Engineer: The target is proteasome assembly chaperone 1 from Anopheles, at a site made of helices, strands and loops.

Its sequence: MSLNFGEIVEPSTRAFWDEYDEEAAEEESTFGTLEWIWYHNQEESTDEQEMQKTLQHPFDFVLIEGQKVGGFVGKVLQNGQCKPVCQLSCGTVSVFHLPAEKLLLCVSEELEPNLFGPITQKLSRWLEAAETVSTVSLQPAVLYKGLAEHEQEKVCFIKVLGGAGAESSLADVGPLEAPNVITGVAAGAASYRKFSGKPAAIYGCYLDSVILDSVSSAPILRLLKALRVPCADRYELKFKASSNLYM

The starting 70-residue minibinder: SEVHKVEVTPEYDKDDDGNDIVVLTIKLYDKDGNLLDTYVRIFPIGSTVAGAPIDDDGNIDAVYFMFLKN

Computed backbone of the complex, before any changes:
Amino acid sequence: MSLNFGEIVEPSTRAFWDEYDEEAAEEESTFGTLEWIWYHNQEESTDEQEMQKTLQHPFDFVLIEGQKVGGFVGKVLQNGQCKPVCQLSCGTVSVFHLPAEKLLLCVSEELEPNLFGPITQKLSRWLEAAETVSTVSLQPAVLYKGLAEHEQEKVCFIKVLGGAGAESSLADVGPLEAPNVITGVAAGAASYRKFSGKPAAIYGCYLDSVILDSVSSAPILRLLKALRVPCADRYELKFKASSNLYM
Amino acid sequence: SEVHKVEVTPEYDKDDDGNDIVVLTIKLYDKDGNLLDTYVRIFPIGSTVAGAPIDDDGNIDAVYFMFLKN
Repeated sequence: MSLNFGEIVEPSTRAFWDEYDEEAAEEESTFGTLEWIWYHNQEESTDEQEMQKTLQHPFDFVLIEGQKVGGFVGKVLQNGQCKPVCQLSCGTVSVFHLPAEKLLLCVSEELEPNLFGPITQKLSRWLEAAETVSTVSLQPAVLYKGLAEHEQEKVCFIKVLGGAGAESSLADVGPLEAPNVITGVAAGAASYRKFSGKPAAIYGCYLDSVILDSVSSAPILRLLKALRVPCADRYELKFKASSNLYM
Repeated sequence: SEVHKVEVTPEYDKDDDGNDIVVLTIKLYDKDGNLLDTYVRIFPIGSTVAGAPIDDDGNIDAVYFMFLKN
């Protein structure tokens, strides 16, 4: 397979991964240059020292992506008691380091497609170093192209691209069929891994509603547990009582 | 299923407002090479896309694209 399309090189040589034109790079600073904002727990640590802590030992990398997934993760990860170690300056991407689980969890709520590549580039050190990369991409069910009527009756169903190994413990997760595509940071992360000759999986989670509840989140929580994410057994969305049909 | 091969063709273009886009054409073929269906998807530059492929033998596990600025 040729790697000329979207070629990825070592981070130390990254001028052409970032931009093909340095004048355009100056103008792209007006589009919001992406920088990691680190939450320092030690008063004297540098950003690079915090990054090195995440790279110190072998780890698995999991990315979950979707509109409003930050609230979901914030409630279910370690029963709501885990805080991110860093956030991208765009405000939509956070990273959690769980050293006891040998895990880095990246959460992206970014919806602007032109940022998916740049965000992937900012993840490159973790994508290169990780033992495994798995991505979970929440998708609207209306985007799914298929004739499987029983699949479309479900509130949430999961398909996999590029998976190997760990997926065998997940009953009812089948391969994503042509002509379906998945976009996002999930696709970028998996592409980066594959261009480096390393495996990655993308789990497409197809939902009737972008707002997760106890029913739609159940398959997603089972998936996250199979990926060794320390999440709660269930997720409940608080409802506000109303005089109309929302009970 | 009848699908035996998937052909994916990216083409750089501009939308009506002049924004850079990629038009991704996905063609499905049967085992005899007959065209079964064609899908067109549009993505802005900067997008990343992964797709479910099937080659003649069904061995490709995914097709990956990173649509970078020219």

Analyst: None of these binders has been made or tested, so structures and binding effects alike are predictions. Each mutant is compared with the parent, the best design so far.

Engineer: What does A50Y do? The binder's Ala50 touches target Ala187 and pairs backbones with Ile182.

Analyst: It is predicted to weaken binding. No reliable pose emerges, but a tyrosine ring may be too large where the strands meet.

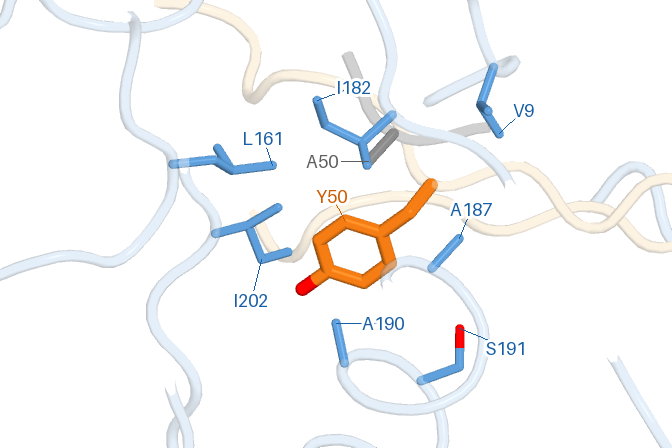
A50Y, with the old side chain gray, the new one orange, and target residues including Ile182 and Ala187 blue. Throughout, dashed lines are the polar contacts of just the one model drawn; the discussion ignores those that don't recur across predictions.

Engineer: And S47E with Y64V? Ser47 grazes target Pro113, while Tyr64 lies against the target's helical Ala190, Ser191 and Lys194.

Analyst: Predicted binding weakens. Without a dependable pose, the added charge and the lost ring both remain possible causes.

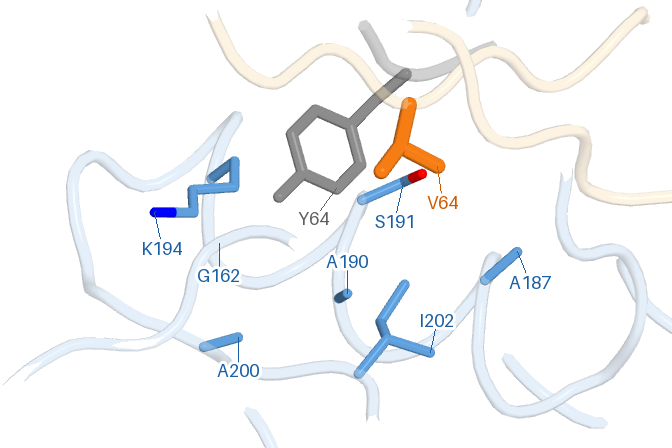
Y64V overlaid on the parent's pose, near target Ala190, Ser191 and Lys194.

Engineer: What about D61N with F67S? Asp61, in a binder loop, touches target Gly162, and Phe67 has no consistent contact.

Analyst: The pair is predicted to weaken binding. The binder's placement is uncertain, so contacts offer no explanation.

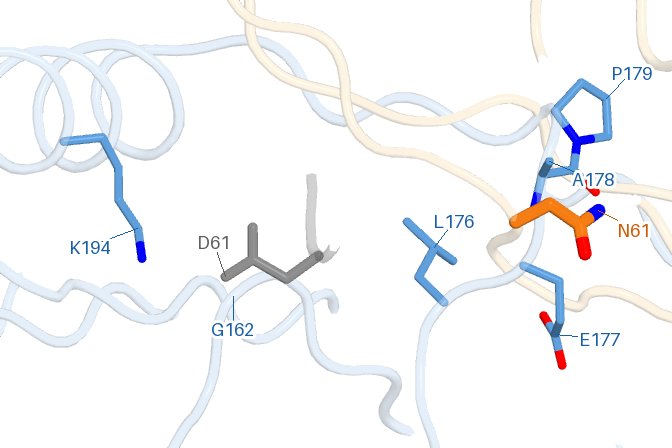
D61N overlaid on the parent's pose, near target Gly162 and Leu176.

Engineer: Y64F removes only the hydroxyl from the ring lying on the target helix. Does that matter?

Analyst: Predicted binding is about the same. The pose moves, but phenylalanine still meets target Ala190, Ser191 and Lys194, suggesting the hydroxyl is dispensable. The parent keeps tyrosine.

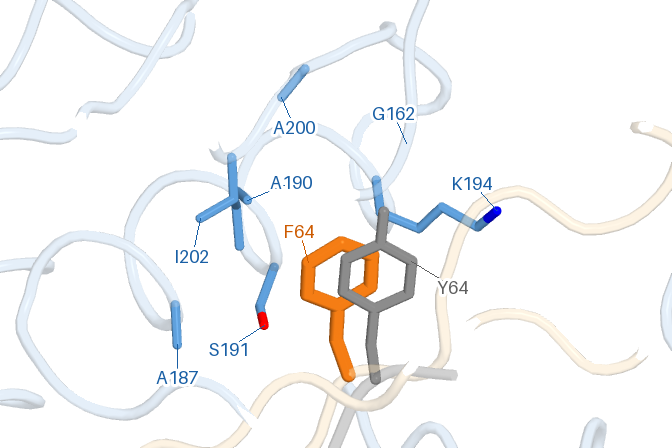
Y64F beside target Ala190, Ser191 and Lys194.

Engineer: How about Y12W with R41Y? Tyr12, on the binder's first strand, has no stable contact, and Arg41, on its third, brushes target Val181.

Analyst: This mutant is predicted to strengthen binding and becomes the parent. In a shifted pose, Tyr41 rests against target Lys145 and Val181 and hydrogen-bonds to the Pro179 backbone. Binder Trp12 finds no steady partner, so Tyr41 seems the likelier contributor, though neither mutation is isolated.

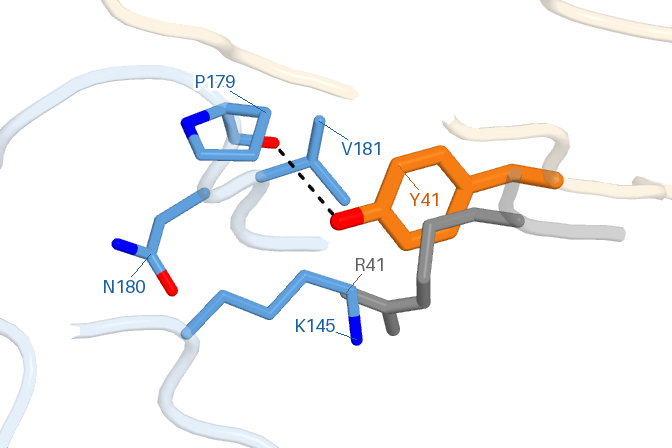
R41Y beside target Lys145, Pro179 and Val181.

Engineer: Then Y41L with L68A? Tyr41 has those new contacts, while Leu68 makes no lasting one.

Analyst: Weaker binding is predicted. Leu41 retains target Val181 but loses Lys145 and the bond to Pro179, which suggests that hydrophobicity alone is insufficient here. L68A may also contribute.

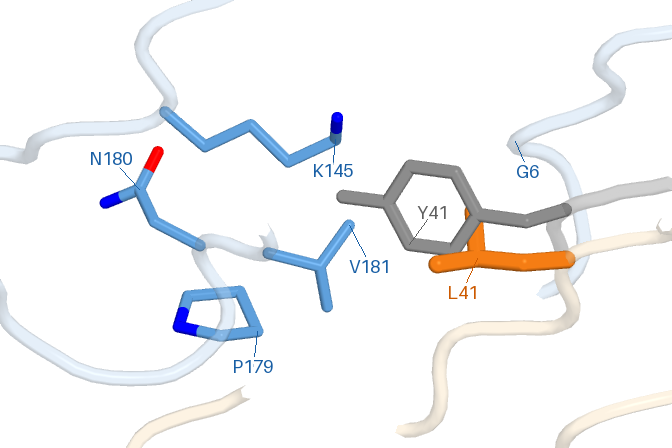
Y41L near target Lys145, Pro179 and Val181.

Engineer: What happens with P44L, where the binder's proline sits against target Pro113?

Analyst: It is predicted to weaken binding. Leucine only skims Pro113, and the binder shifts, parting its Leu28 from target Pro179 and its Met66 from target Phe195. Proline's compact, rigid ring probably helps seat the binder.

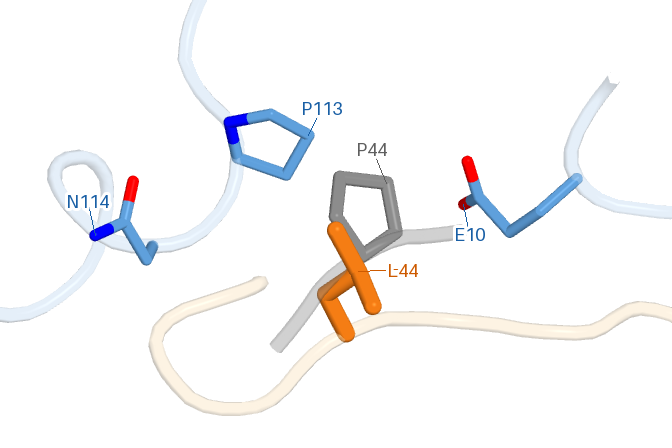
P44L near target Pro113 and Asn114.

Engineer: Y41W puts a different aromatic where tyrosine meets target Lys145, Pro179 and Val181. How does it fare?

Analyst: Binding is expected to weaken. There is no trustworthy pose, but the larger indole may be unable to reproduce tyrosine's fit and hydrogen bond.

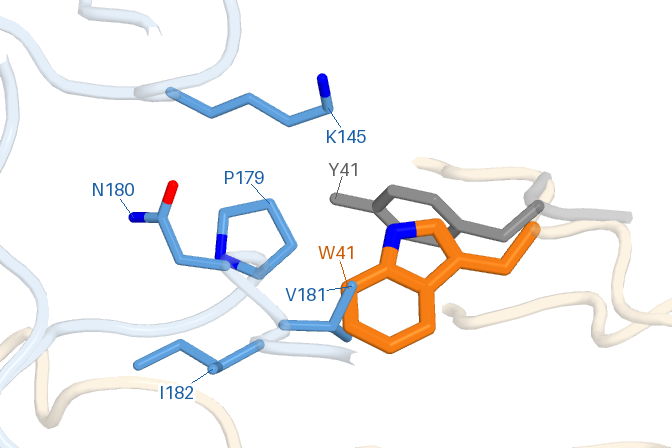
Y41W overlaid on the parent's pose, near target Lys145, Pro179 and Val181.

Engineer: And Y41E with A52I? That replaces the same tyrosine, plus a loop alanine lightly touching target Leu161, Leu176 and their neighbors.

Analyst: Together they are predicted to weaken binding. Glu41 forms a salt bridge with target Lys145, and Ile52 settles against target Leu161 and Leu176. These gains may not repay the loss of tyrosine's packing and hydrogen bond.

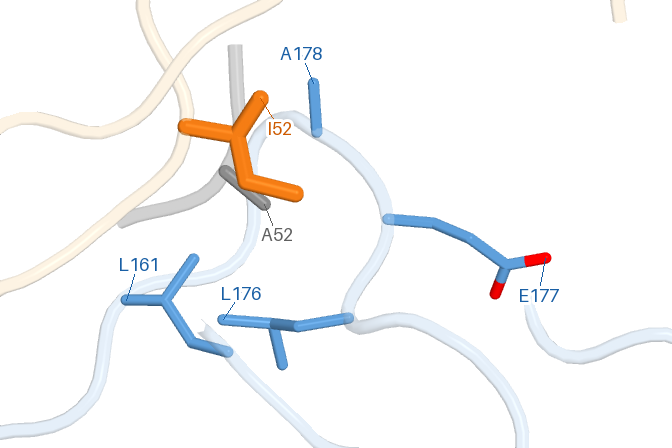
A52I beside target Leu161 and Leu176.

Engineer: What of T48G with Y64V? Thr48 hydrogen-bonds to the backbone of target Gly184 and Gly188, and Tyr64 covers target Ala190, Ser191 and Lys194.

Analyst: The prediction is weaker binding. Gly48 trades those bonds for a backbone bond to target Thr183, and Val64 misses target Ala190. Shrinking both side chains plausibly sacrifices too much packing.

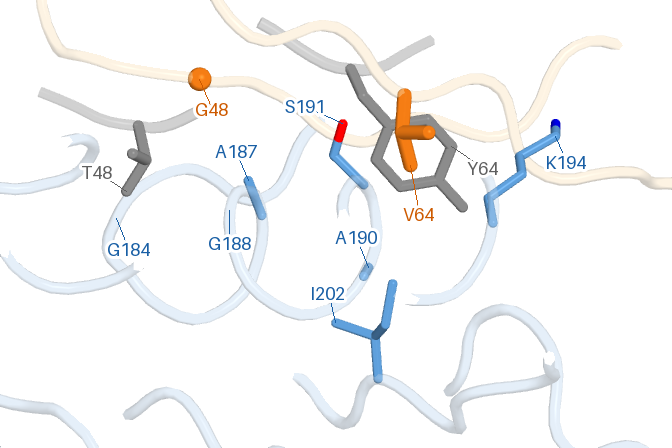
T48G and Y64V near target Gly184, Gly188, Ala190 and Lys194.

Engineer: How do W12Y and I45L do? Trp12 lacks a steady contact, and Ile45, in a binder loop, grazes target Asn114.

Analyst: They leave predicted binding essentially unchanged, and the parent stays. The pose moves, but both positions remain peripheral, which may explain their tolerance.

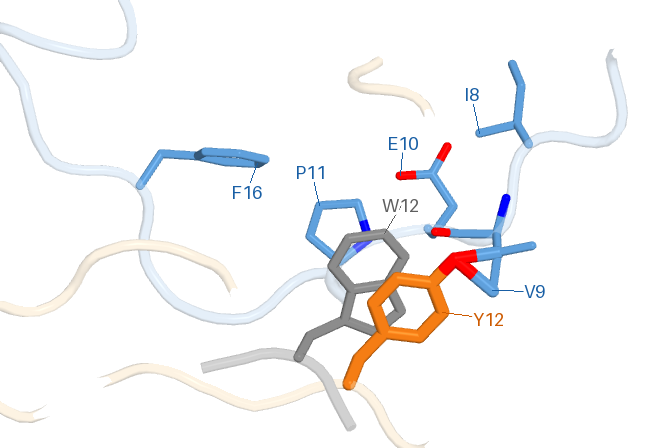
W12Y with target Ile8, Val9 and Glu10.

Engineer: And Y64G with M66Y? Tyr64 lies along the target helix, while Met66 touches target Ser191 and Phe195.

Analyst: Little change in binding is predicted, so neither is kept. The binder shifts, Gly64 just reaches target Lys194, and Tyr66 has no stable partner. Binder Ala50 regains target Ala187, but the contacts don't really explain why so much lost packing is tolerated.

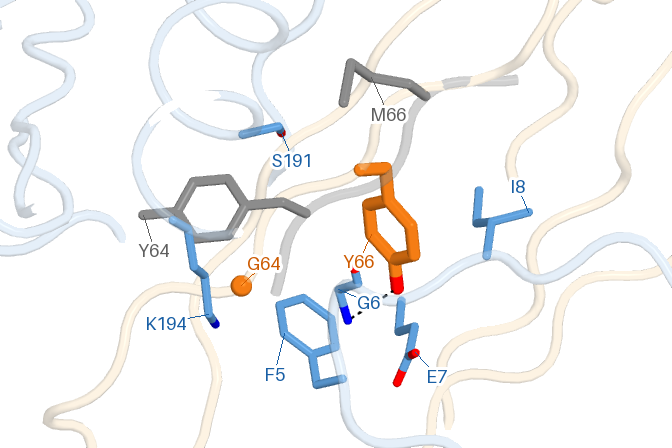
M66Y and Y64G, with the parent overlaid on the new pose, near target Ile8, Ser191 and Lys194.

Engineer: What about T48I with L68K? Thr48 bonds to target Gly184 and Gly188, and Leu68 has no regular partner.

Analyst: The pair is predicted to strengthen binding, and both carry forward. As the pose adjusts, Ile48 nestles against target Phe116, Ala187 and Gly188, its backbone bonding to Thr183. Binder Lys68 brushes target Phe16 and Glu19. The nonpolar patch may suit isoleucine better than threonine, though lysine could share the credit.

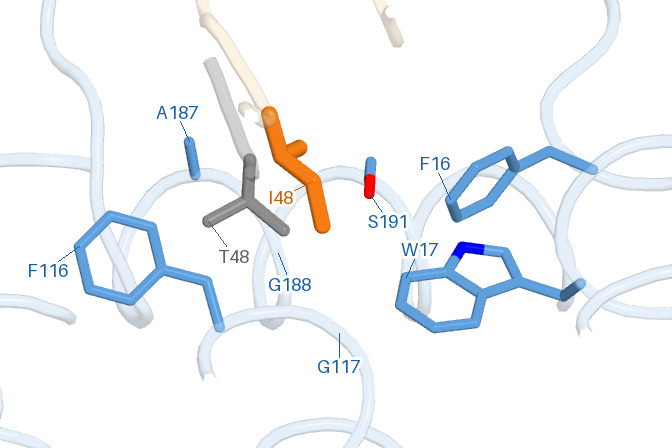
T48I among target Phe116, Ala187 and Gly188.

Engineer: Then V49A with F67I? In this parent, Val49 touches target Val181 and Phe67 touches target Ile8.

Analyst: Modelled binding weakens. Ile67 keeps target Ile8, but Ala49 meets target Thr183 instead of Val181, and binder Ile48 loses its backbone bond to Thr183. Either smaller side chain could loosen the fit.

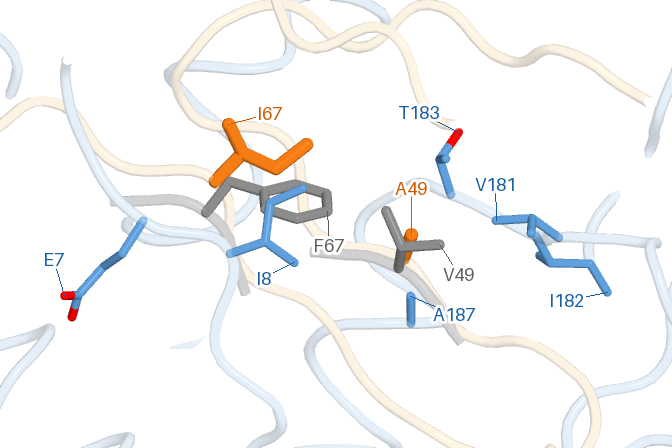
V49A and F67I near target Ile8, Val181 and Thr183.

Engineer: What does M66Q do, now that the binder's Met66 rests on target Phe16?

Analyst: Predicted binding holds about level, and methionine stays. Glutamine meets target Trp17 in a shifted pose, perhaps exchanging one aromatic contact for a comparable one.

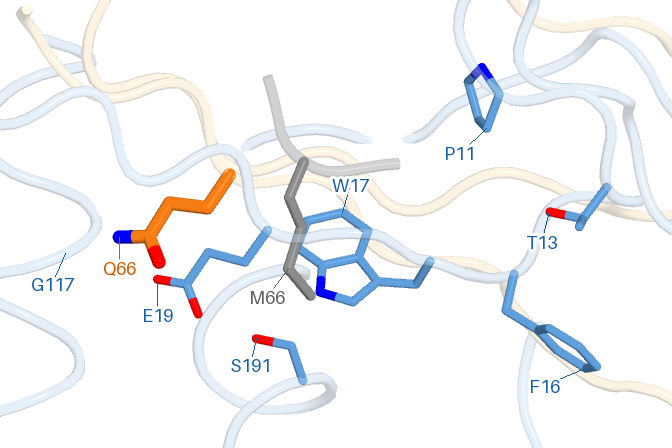
M66Q near target Phe16 and Trp17.

Engineer: And A62P? This binder loop alanine touches target Leu161, and its backbone hydrogen-bonds to target Lys194.

Analyst: It is predicted to strengthen binding, giving a new parent. Proline keeps both interactions, while a shift brings binder Phe43 onto target Thr183 and binder Met66 onto target Tyr20. Its ring may stiffen the loop in a useful shape.

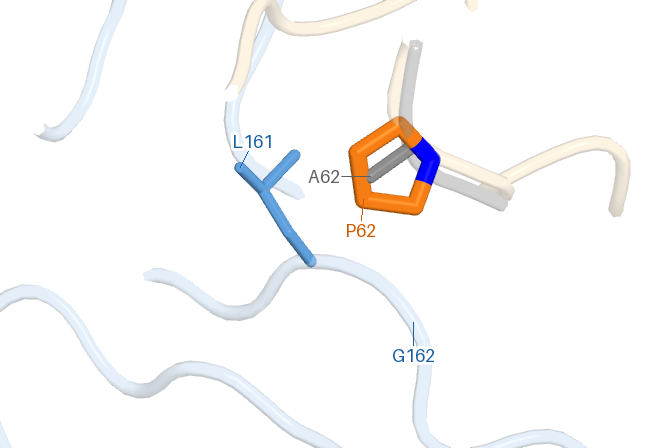
A62P beside target Leu161 and Gly162.

Engineer: Which design is best overall?

Analyst: That one, carrying Y12W, R41Y, T48I, A62P and L68K. It is predicted to bind far more strongly than the start, with a confidently modelled interface.

Its sequence: SEVHKVEVTPEWDKDDDGNDIVVLTIKLYDKDGNLLDTYVYIFPIGSIVAGAPIDDDGNIDPVYFMFKKN

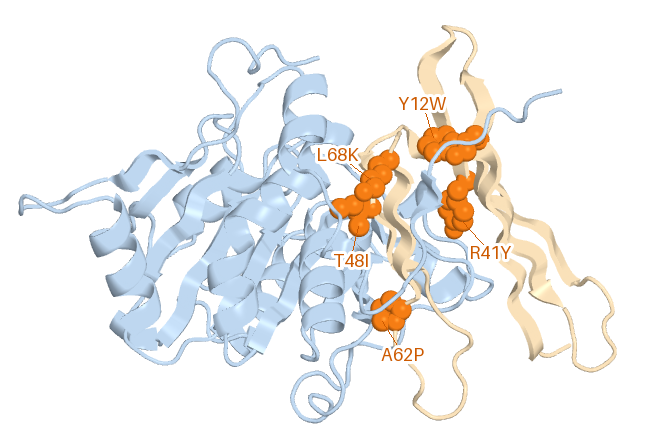
The final complex, with the target pale blue, the binder pale orange and the mutated side chains as orange spheres.

Engineer: So what does this target want from a binder?

Analyst: The predictions favor backbone pairing supported by fitted, mostly nonpolar side chains. Binder Ile48, Ala50 and Ala52 bond to the backbones of target Gly184, Ile182 and Asn180, while binder Met66 and Lys68 pair with target Val9 and Glu7. In the final model, Lys68 also forms a salt bridge with Glu7, and binder Trp12 covers target Phe5 through Ile8, though their individual worth is unknown.

On the binder, the favored choices are tyrosine at 41 for packing and a hydrogen bond, proline at 44 and 62, and a small residue at 50. Branched hydrophobic residues at 48 and 49 also look suitable, on the evidence of paired mutations. Positions 64 and 66 appear more tolerant, although both mutants containing Y64V have weaker predicted binding. The predictions argue against a bulky ring at 50, leucine at 44, trimming 49 and 67 together, and replacing Tyr41 with tryptophan or, less certainly, leucine or glutamate.